Q: The target is the ascorbate-specific PTS system EIIA component from Anaerolineaceae.

Target sequence: MRVSYETIGNYMFKKENILTKVKAGNWTEAIRIAGGLLESSGSITSKYTDAMIDAVKEMGPYMVILPHFALAHAAPSKEVLKDDFALITLEEPVLFGVPNDPVYIILALCAKDGKSHMDSLAKIAKVLMEENTIQEMIDAKTPQEILDITEKHLL

Starting minibinder: MRRELLERLLERFERYIEEHPGSLDTLALIAYVAGRVSGDPDAERYYRDFSPEEQEAAEDLAEFFRLVARERFGEELQ

This is the structural model for those sequences.
């Protein structure tokens, strides 16, 4: 494994899996962008990105777990090749149609099985436990700032 | 002050996962959590088929995120 600064200081995110101040016209486009990062990393196929979007359509927008923050995910499947995270923040927020709107942050999660999915959720909870994390992420202008925010809360 | 409570709730949830790997329906759990945070009066529909132990774990995680939301966005969610 080649050590990057992100790998050494933060095991949750890779810098290439983060985009800040992205433009998306709606929640579908936003999820496709976040899923695209996981696809580019070799972590999922495009069918898993489709599954994340389908989950919103079929189950409703149950992934907006905090104000301004959506956790894009789908059931474990063969379309997940590795456990991974991707995060985007939006220049203009999108609406999922729920009380926690508007959404500025989409964290996309893929996991090969239910245990890994739950472990990943616990990691997300630890990052979000710290005060101001969501507002700091919304205000961040670069992927490095997102890494710094998450590393700060892990140290 | 609430940090200790958040830590305990998350520790209980993590202990459940360690003791019961792979038991929880992830989509249903997260739907329940989001519903509890947003005040959906029907959120319980998402975990109705969980065992009592699964429901307790879901409640711990839901309370965790509800408290996070209230402390950070209280005027928006009370």
């Amino acid at each position: 494994m080649r050590v990057s600064y992100e790998t050494i200081g933060n095991y949750m995110f890779k810098k290439e899996n983060i985009l800040t101040k992205v433009k998306a016209g709606n929640w579908t486009e936003a999820i496709r962008i976040a899923g695209g990062l996981l696809e580019s990393s070799g972590s999922i196929t495009s069918k898993y990105t489709d599954a994340m979007i389908d989950a919103v359509k079929e189950m409703g927008p149950y992934m907006v777990i905090l104000p301004h923050f959506a956790l894009a995910h789908a059931a474990p499947s063969k379309e997940v090749l590795k456990d991974d995270f991707a995060l985007i923040t939006l220049e203009e927020p999108v609406l999922f149609g729920v009380p926690n709107d508007p959404v500025y942050i989409i964290l996309a999660l893929c996991a090969k099985d239910g245990k890994s999915h739950m472990d990943s959720l616990a990691k997300i909870a630890k990052v979000l436990m710290e005060e101001n994390t969501i507002q700091e992420m919304i205000d961040a202008k670069t992927p490095q700032e997102i890494l710094d925010i998450t590393e700060k809360h892990l140290l | 002050m609430r940090r200790e409570l958040l830590e305990r709730l998350l520790e209980r949830f993590e202990r459940y996962i360690e003791e019961h790997p792979g038991s929880l329906d992830t989509l249903a759990l997260i739907a329940y959590v989001a519903g509890r945070v947003s005040g959906d009066p029907d959120a319980e529909r998402y975990y109705r088929d969980f065992s009592p132990e699964e429901q307790e774990a879901a409640e711990d995680l839901a309370e965790f995120f509800r408290l996070v939301a209230r402390e950070r966005f209280g005027e928006e969610l009370q």

All structures and outcomes here are computed predictions, not experimental measurements.

What do p.Leu6Asn and p.Phe73Trp do to the binder?

A: They are predicted to impair binding severely. In the parent, Leu6 touches target Met129, and Phe73 rests against target Pro67, His68 and Ile134. Added polarity or added bulk could disturb these contacts, but the mutant has no reliable pose to show which.

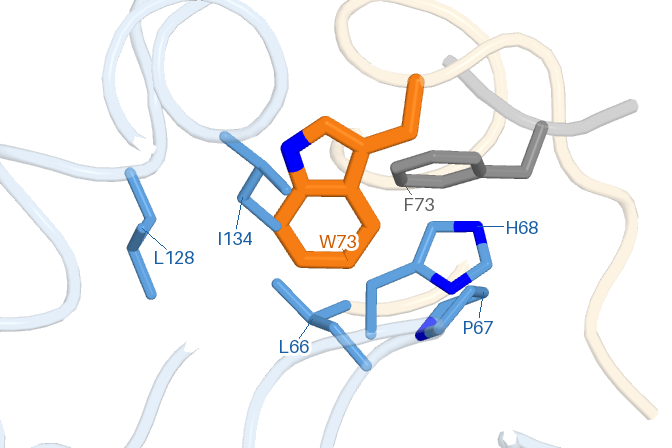
p.Phe73Trp, overlaid on the parent's pose near target Pro67, His68 and Ile134, with the old side chain gray, the new one orange and target residues blue. The close-ups each come from a single predicted structure, whose polar contacts are dashed; some don't hold up in repeat predictions, and the text doesn't count them.

Q: What about p.Pro21Asp with p.Phe65Leu?

A: This mutant is expected to be a much weaker binder. The parent's loop residue Pro21 meets target Lys115, while Phe65 covers target Ile65, Leu66 and Ala125. Leucine may underfill that hydrophobic patch, though the mutant cannot be placed confidently and either mutation could be responsible.

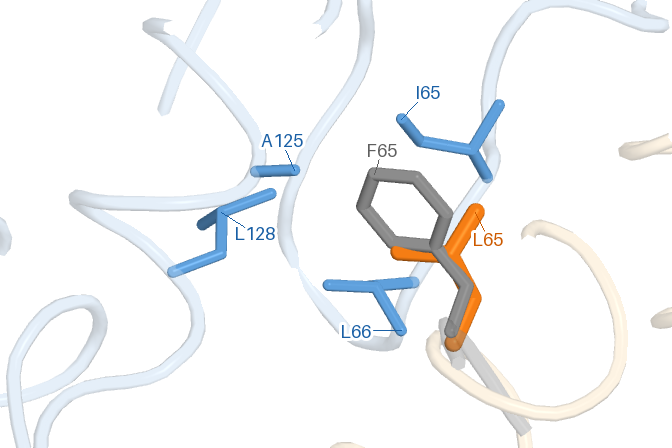
p.Phe65Leu beside target Ile65, Leu66 and Ala125.

Q: And p.Ile30Val with p.Arg72Gln?

A: The pair is predicted to improve binding and becomes the parent. In helix 2, Val30 keeps target Leu71 and His73 but loses Leu121 in this model. In helix 4, Arg72 hydrogen-bonds to the backbone of target Leu128, Met129 and Glu130; Gln72 instead bonds to that of Leu128, Glu130, Thr133 and Ile134. An amide both donates and accepts hydrogen bonds, which may suit this stretch, although neither mutation appears alone.

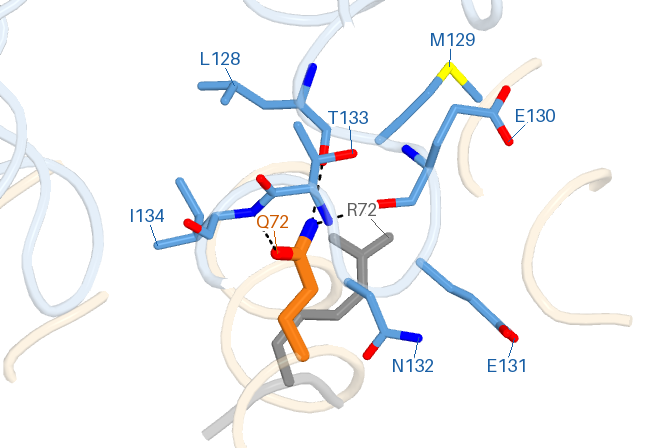
p.Arg72Gln beside target Leu128 through Ile134.

Q: How do p.Thr26Val and p.Phe64Ile fare?

A: Predicted binding is essentially unchanged, so the parent stays. Val26 keeps target His117 but loses Met118. Ile64 only grazes target Ala125, whereas phenylalanine also reaches Met129. Binder Phe13 and Leu10 pick up target Met118 and Met129 respectively, perhaps compensating.

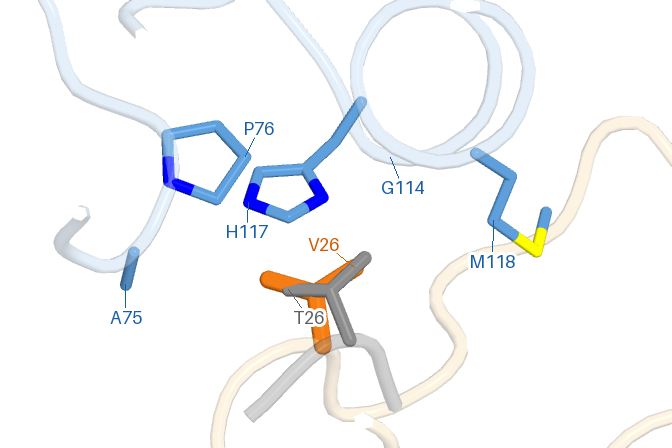
p.Thr26Val near target His117 and Met118.

Q: What happens with p.Phe64Val and p.Phe65His?

A: Binding is predicted to diminish sharply. The parent's neighboring phenylalanines cover target Ile65, Leu66, Ala125 and Met129. Shrinking one and making the other polar plausibly weakens that hydrophobic cover, but no dependable pose emerges.

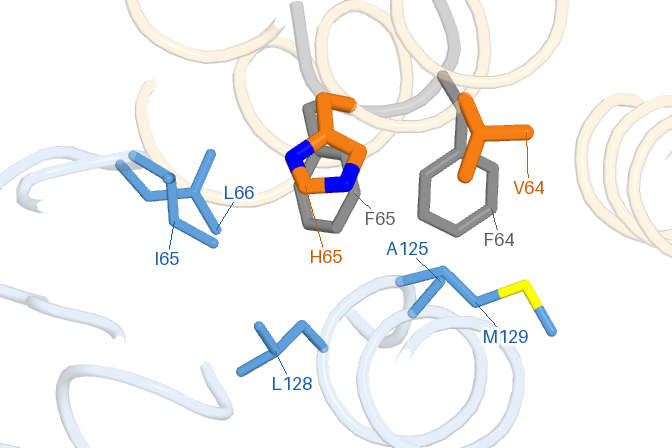
p.Phe64Val and p.Phe65His near target Ile65, Leu66, Ala125 and Met129.

Q: What of p.Glu18Asp with p.Ala34Phe?

A: A far weaker binder is expected. Asp18 forms a salt bridge with target Lys115 but approaches the like-charged Asp119. Phe34 adds target Leu71 to alanine's Tyr62 and Ile65, while binder Leu27 loses target His73 and binder Ser38 loses target Pro99. The ring may be displacing helix 2.

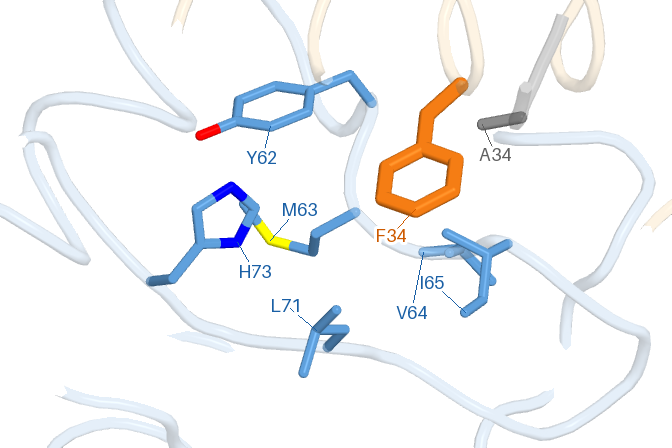
p.Ala34Phe among target Tyr62, Ile65 and Leu71.

Q: And p.Thr26Ser with p.Tyr47Ile?

A: These are predicted to boost binding, and both are carried forward in a new parent. Ser26 retains target His117 and gives up Met118. Position 47, in helix 3, has no persistent target contact with either side chain, so the contacts do not explain the gain.

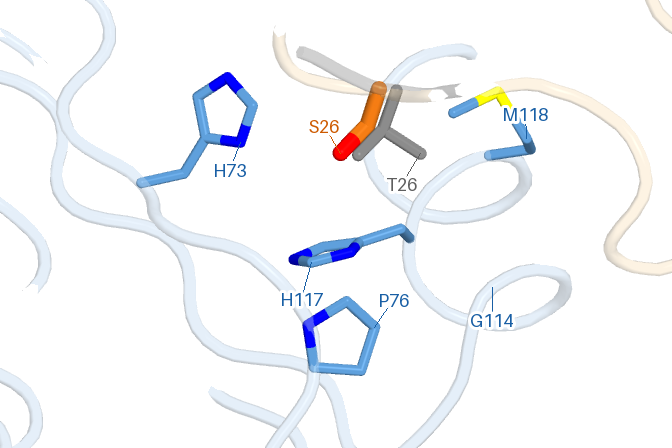
p.Thr26Ser near target His117 and Met118.

Q: What do p.Ser38Thr and p.Glu75Pro change?

A: Binding is predicted to stay about level, and neither is kept. Thr38 touches target Pro99 as serine does, and binder position 75 has no steady partner before or after.

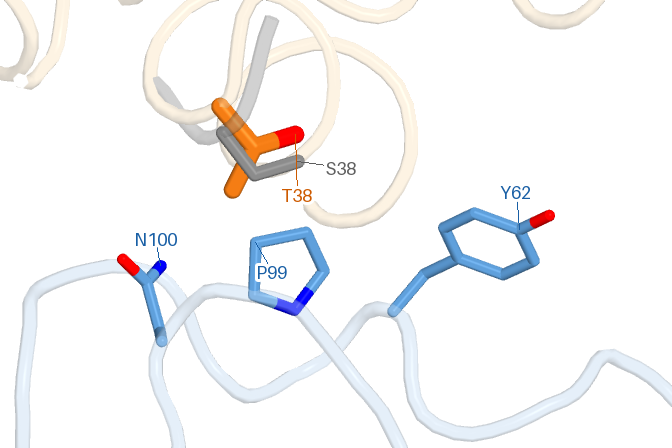
p.Ser38Thr beside target Pro99.

Q: How about p.Glu18Gln with p.Gln72Met?

A: They are predicted to impair binding greatly. Gln18 loses the salt bridge that Glu18 makes with target Lys115 in this parent. Met72 leans on target Ile134, but its nonpolar side chain cannot reproduce glutamine's backbone hydrogen bonds, a plausible cost.

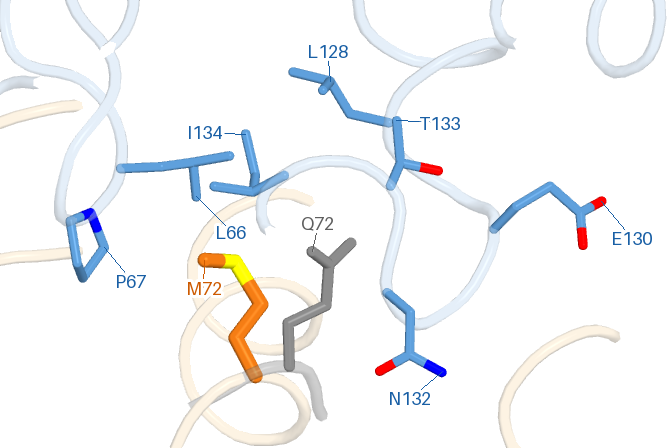
p.Gln72Met near target Leu128, Glu130, Thr133 and Ile134.

Q: What comes of p.Leu6Ile and p.Val30Tyr?

A: The mutant is expected to bind much like the parent, which is retained. Ile6 preserves the contact with target Met129. In this parent Val30 touches target Leu71, His73 and Leu121; tyrosine adds Tyr62, Ile65 and a hydrogen bond to His117. The site apparently has room, but the broader contact brings no net predicted gain.

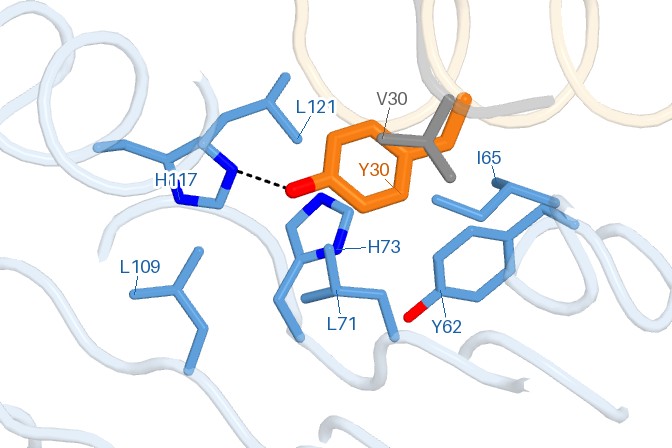
p.Val30Tyr among target Tyr62, Ile65, Leu71, His73, His117 and Leu121.

Q: And p.Asp40Leu with p.Phe64Trp?

A: Together they are predicted to diminish binding. Loop position 40 has no steady target contact either way. Trp64 adds target Leu128 to Ala125 and Met129, but binder Phe65 loses target Ala125 and binder Val68 loses target Met129. The larger ring may crowd its neighbors.

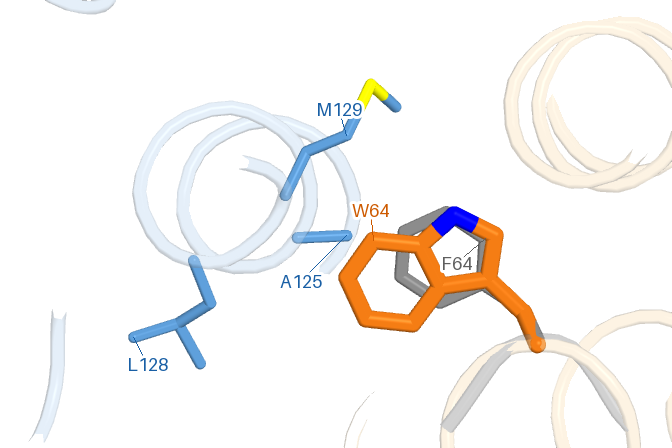
p.Phe64Trp beside target Ala125, Leu128 and Met129.

Q: What if p.Asp40Leu accompanies p.Val68Ser?

A: That mutant is expected to be a weaker binder. Leu40 now reaches target Tyr62. Ser68 trades valine's packing against target Leu66 and Met129 for a hydrogen bond to the Leu128 backbone, possibly a poor exchange. Since this mutant and the previous one share Leu40, it could contribute to both losses.

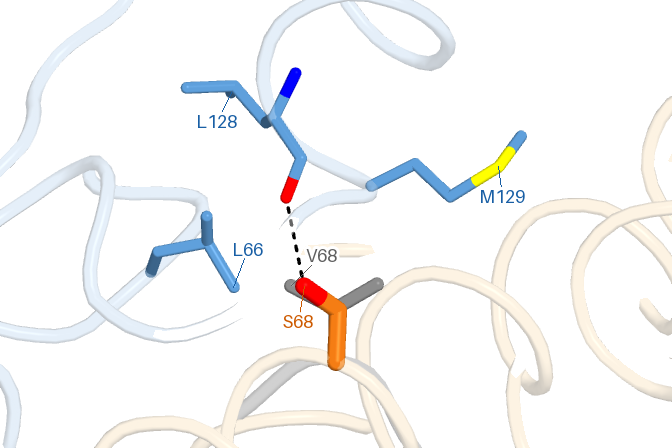
p.Val68Ser near target Leu66, Leu128 and Met129.

Q: How does p.Ser38Thr do with p.Asp40Asn?

A: Little change in binding is predicted, and the parent stands. Thr38 again keeps target Pro99, while Asn40, like aspartate, finds no lasting partner.

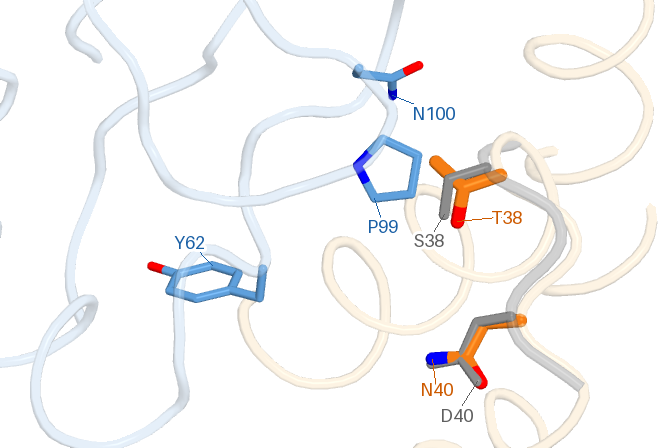
p.Ser38Thr and p.Asp40Asn near target Tyr62, Pro99 and Asn100.

Q: What about p.Phe13Gln and p.Ser26Asn?

A: They are predicted to impair binding heavily. In the parent, Phe13 only brushes target Met118, and Ser26 sits against target His117. Glutamine might weaken the binder's own packing, or asparagine might fit poorly; without a credible pose, both are conjecture.

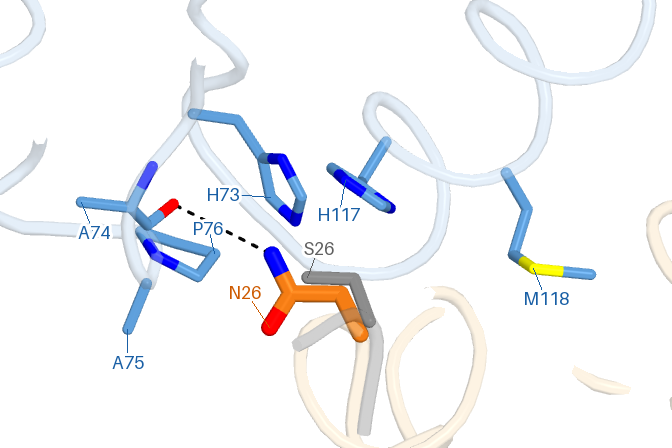
p.Ser26Asn near target His73, His117 and Met118.

Q: And p.Ile17Thr with p.Gln72Met?

A: Predicted binding diminishes steeply. Thr17 keeps isoleucine's contact with target Met118, while Met72 again touches target Ile134 without glutamine's backbone hydrogen bonds. A large loss with different partner mutations points toward Met72.

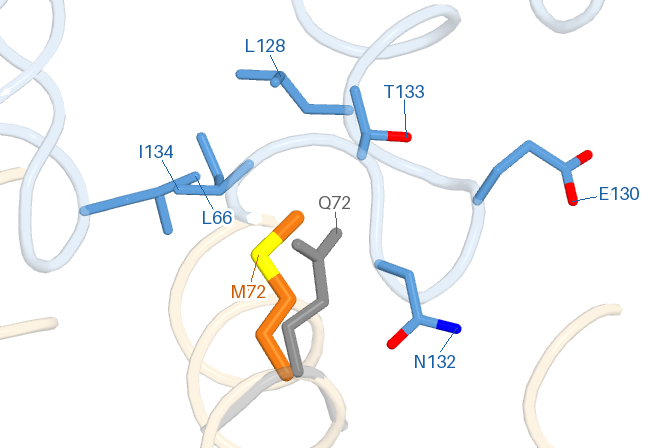
p.Gln72Met beside target Leu128, Asn132, Thr133 and Ile134.

Q: What is the effect of p.Gln72Glu and p.Phe73Lys?

A: The result is expected to be a much weaker binder. Glu72 replaces glutamine's hydrogen bonds with a bond to the backbone of target Asn132; a charged carboxylate cannot donate to backbone carbonyls. Lys73 keeps target Pro67 but loses His68 and Ile134. Either change could be costly.

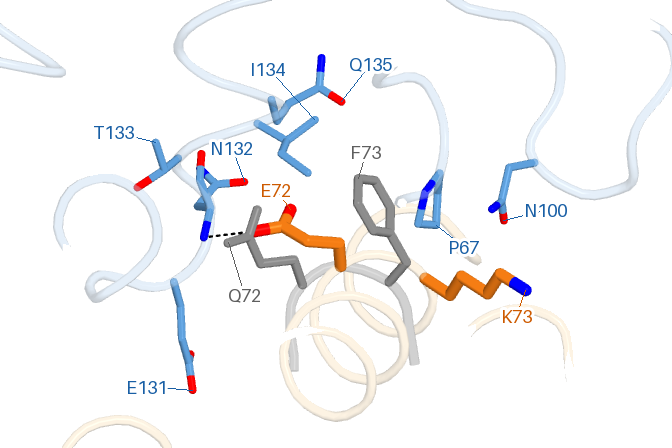
p.Gln72Glu and p.Phe73Lys near target Pro67, Asn132 and Ile134.

Q: How do p.Leu6Lys and p.Leu27Pro turn out?

A: They are predicted to impair binding. Lys6 still touches target Met129 and adds a hydrogen bond to its backbone. Pro27 keeps target His73 and gains Ala75, but gives up leucine's Ala55, Met59 and Ala74. That shorter reach may account for the loss.

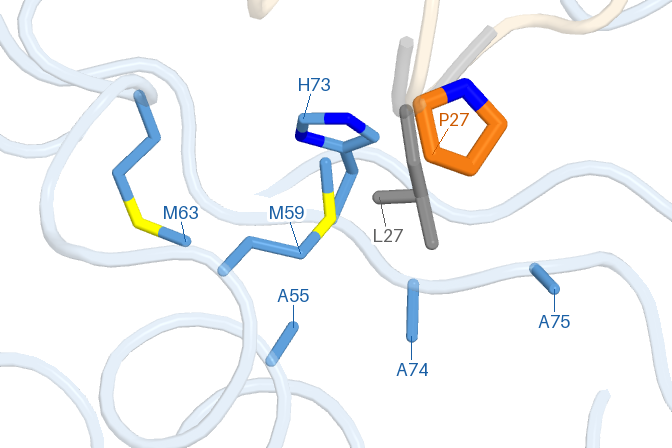
p.Leu27Pro near target Ala55, Met59, His73, Ala74 and Ala75.

Q: And p.Glu18Gln with p.Asp40Arg?

A: No appreciable shift in binding is predicted, so the parent remains. Arg40 stays without a steady target contact, and Gln18 loses the salt bridge to target Lys115. That bridge therefore looks dispensable, which further implicates Met72 in the earlier pairing with Gln18.

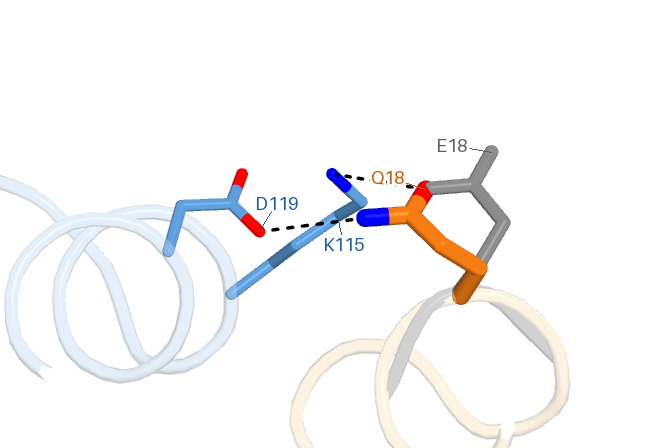
p.Glu18Gln near target Lys115 and Asp119.

Q: What about p.Ser38Arg with p.Gln72Asn?

A: Binding is predicted to diminish. Arg38 maintains the contact with target Pro99. Asn72 hydrogen-bonds only to the backbone of target Asn132, suggesting that the shorter amide cannot reach glutamine's partners, though Arg38 may also contribute.

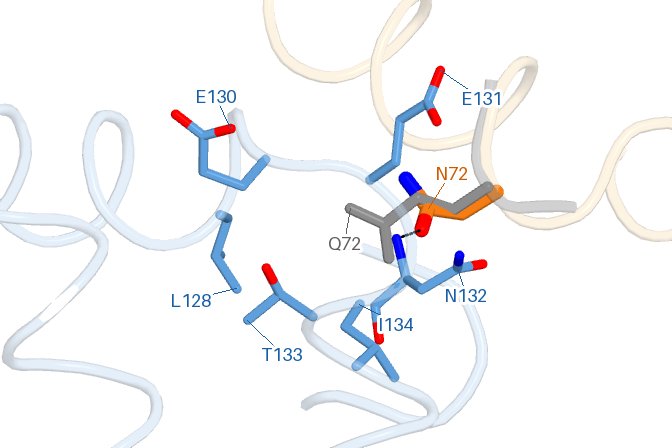
p.Gln72Asn beside target Leu128 and Glu130 through Ile134.

Q: Which design comes out best overall?

A: The one carrying p.Thr26Ser, p.Ile30Val, p.Tyr47Ile and p.Arg72Gln. It has a confidently modelled interface and is expected to be a much stronger binder than the starting design.

Final sequence: MRRELLERLLERFERYIEEHPGSLDSLALVAYVAGRVSGDPDAERYIRDFSPEEQEAAEDLAEFFRLVAREQFGEELQ

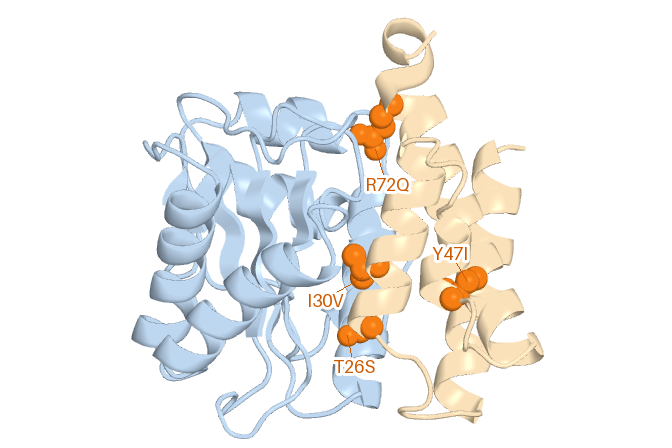
The final complex, with the target pale blue, the binder pale orange and side chains that differ from the start as orange spheres.

Q: What does this target want from a binder?

A: The predictions favor glutamine at binder position 72, hydrogen-bonding to the target backbone between Leu128 and Ile134. Around it they favor hydrophobic side chains: Phe65 over target Ile65, Leu66 and Ala125, Val68 against target Leu66 and Met129, and Phe73 against target Pro67, His68 and Ile134. Binder position 64 accepts phenylalanine or isoleucine, and position 6 leucine or isoleucine.

Along binder helix 2, they favor a small residue such as Ser26 beside target His117, Leu27 reaching target Ala55 and Met59, and Ala34 against target Tyr62 and Ile65. Valine or tyrosine serves at position 30, and the Glu18 salt bridge appears optional.

The changes to avoid are methionine, glutamate or asparagine at binder position 72, replacing Phe65 or Phe73, extra bulk at 34 or 64, proline at 27, leucine at 40 and serine at 68. Because the mutations come in pairs, each of these preferences remains an inference.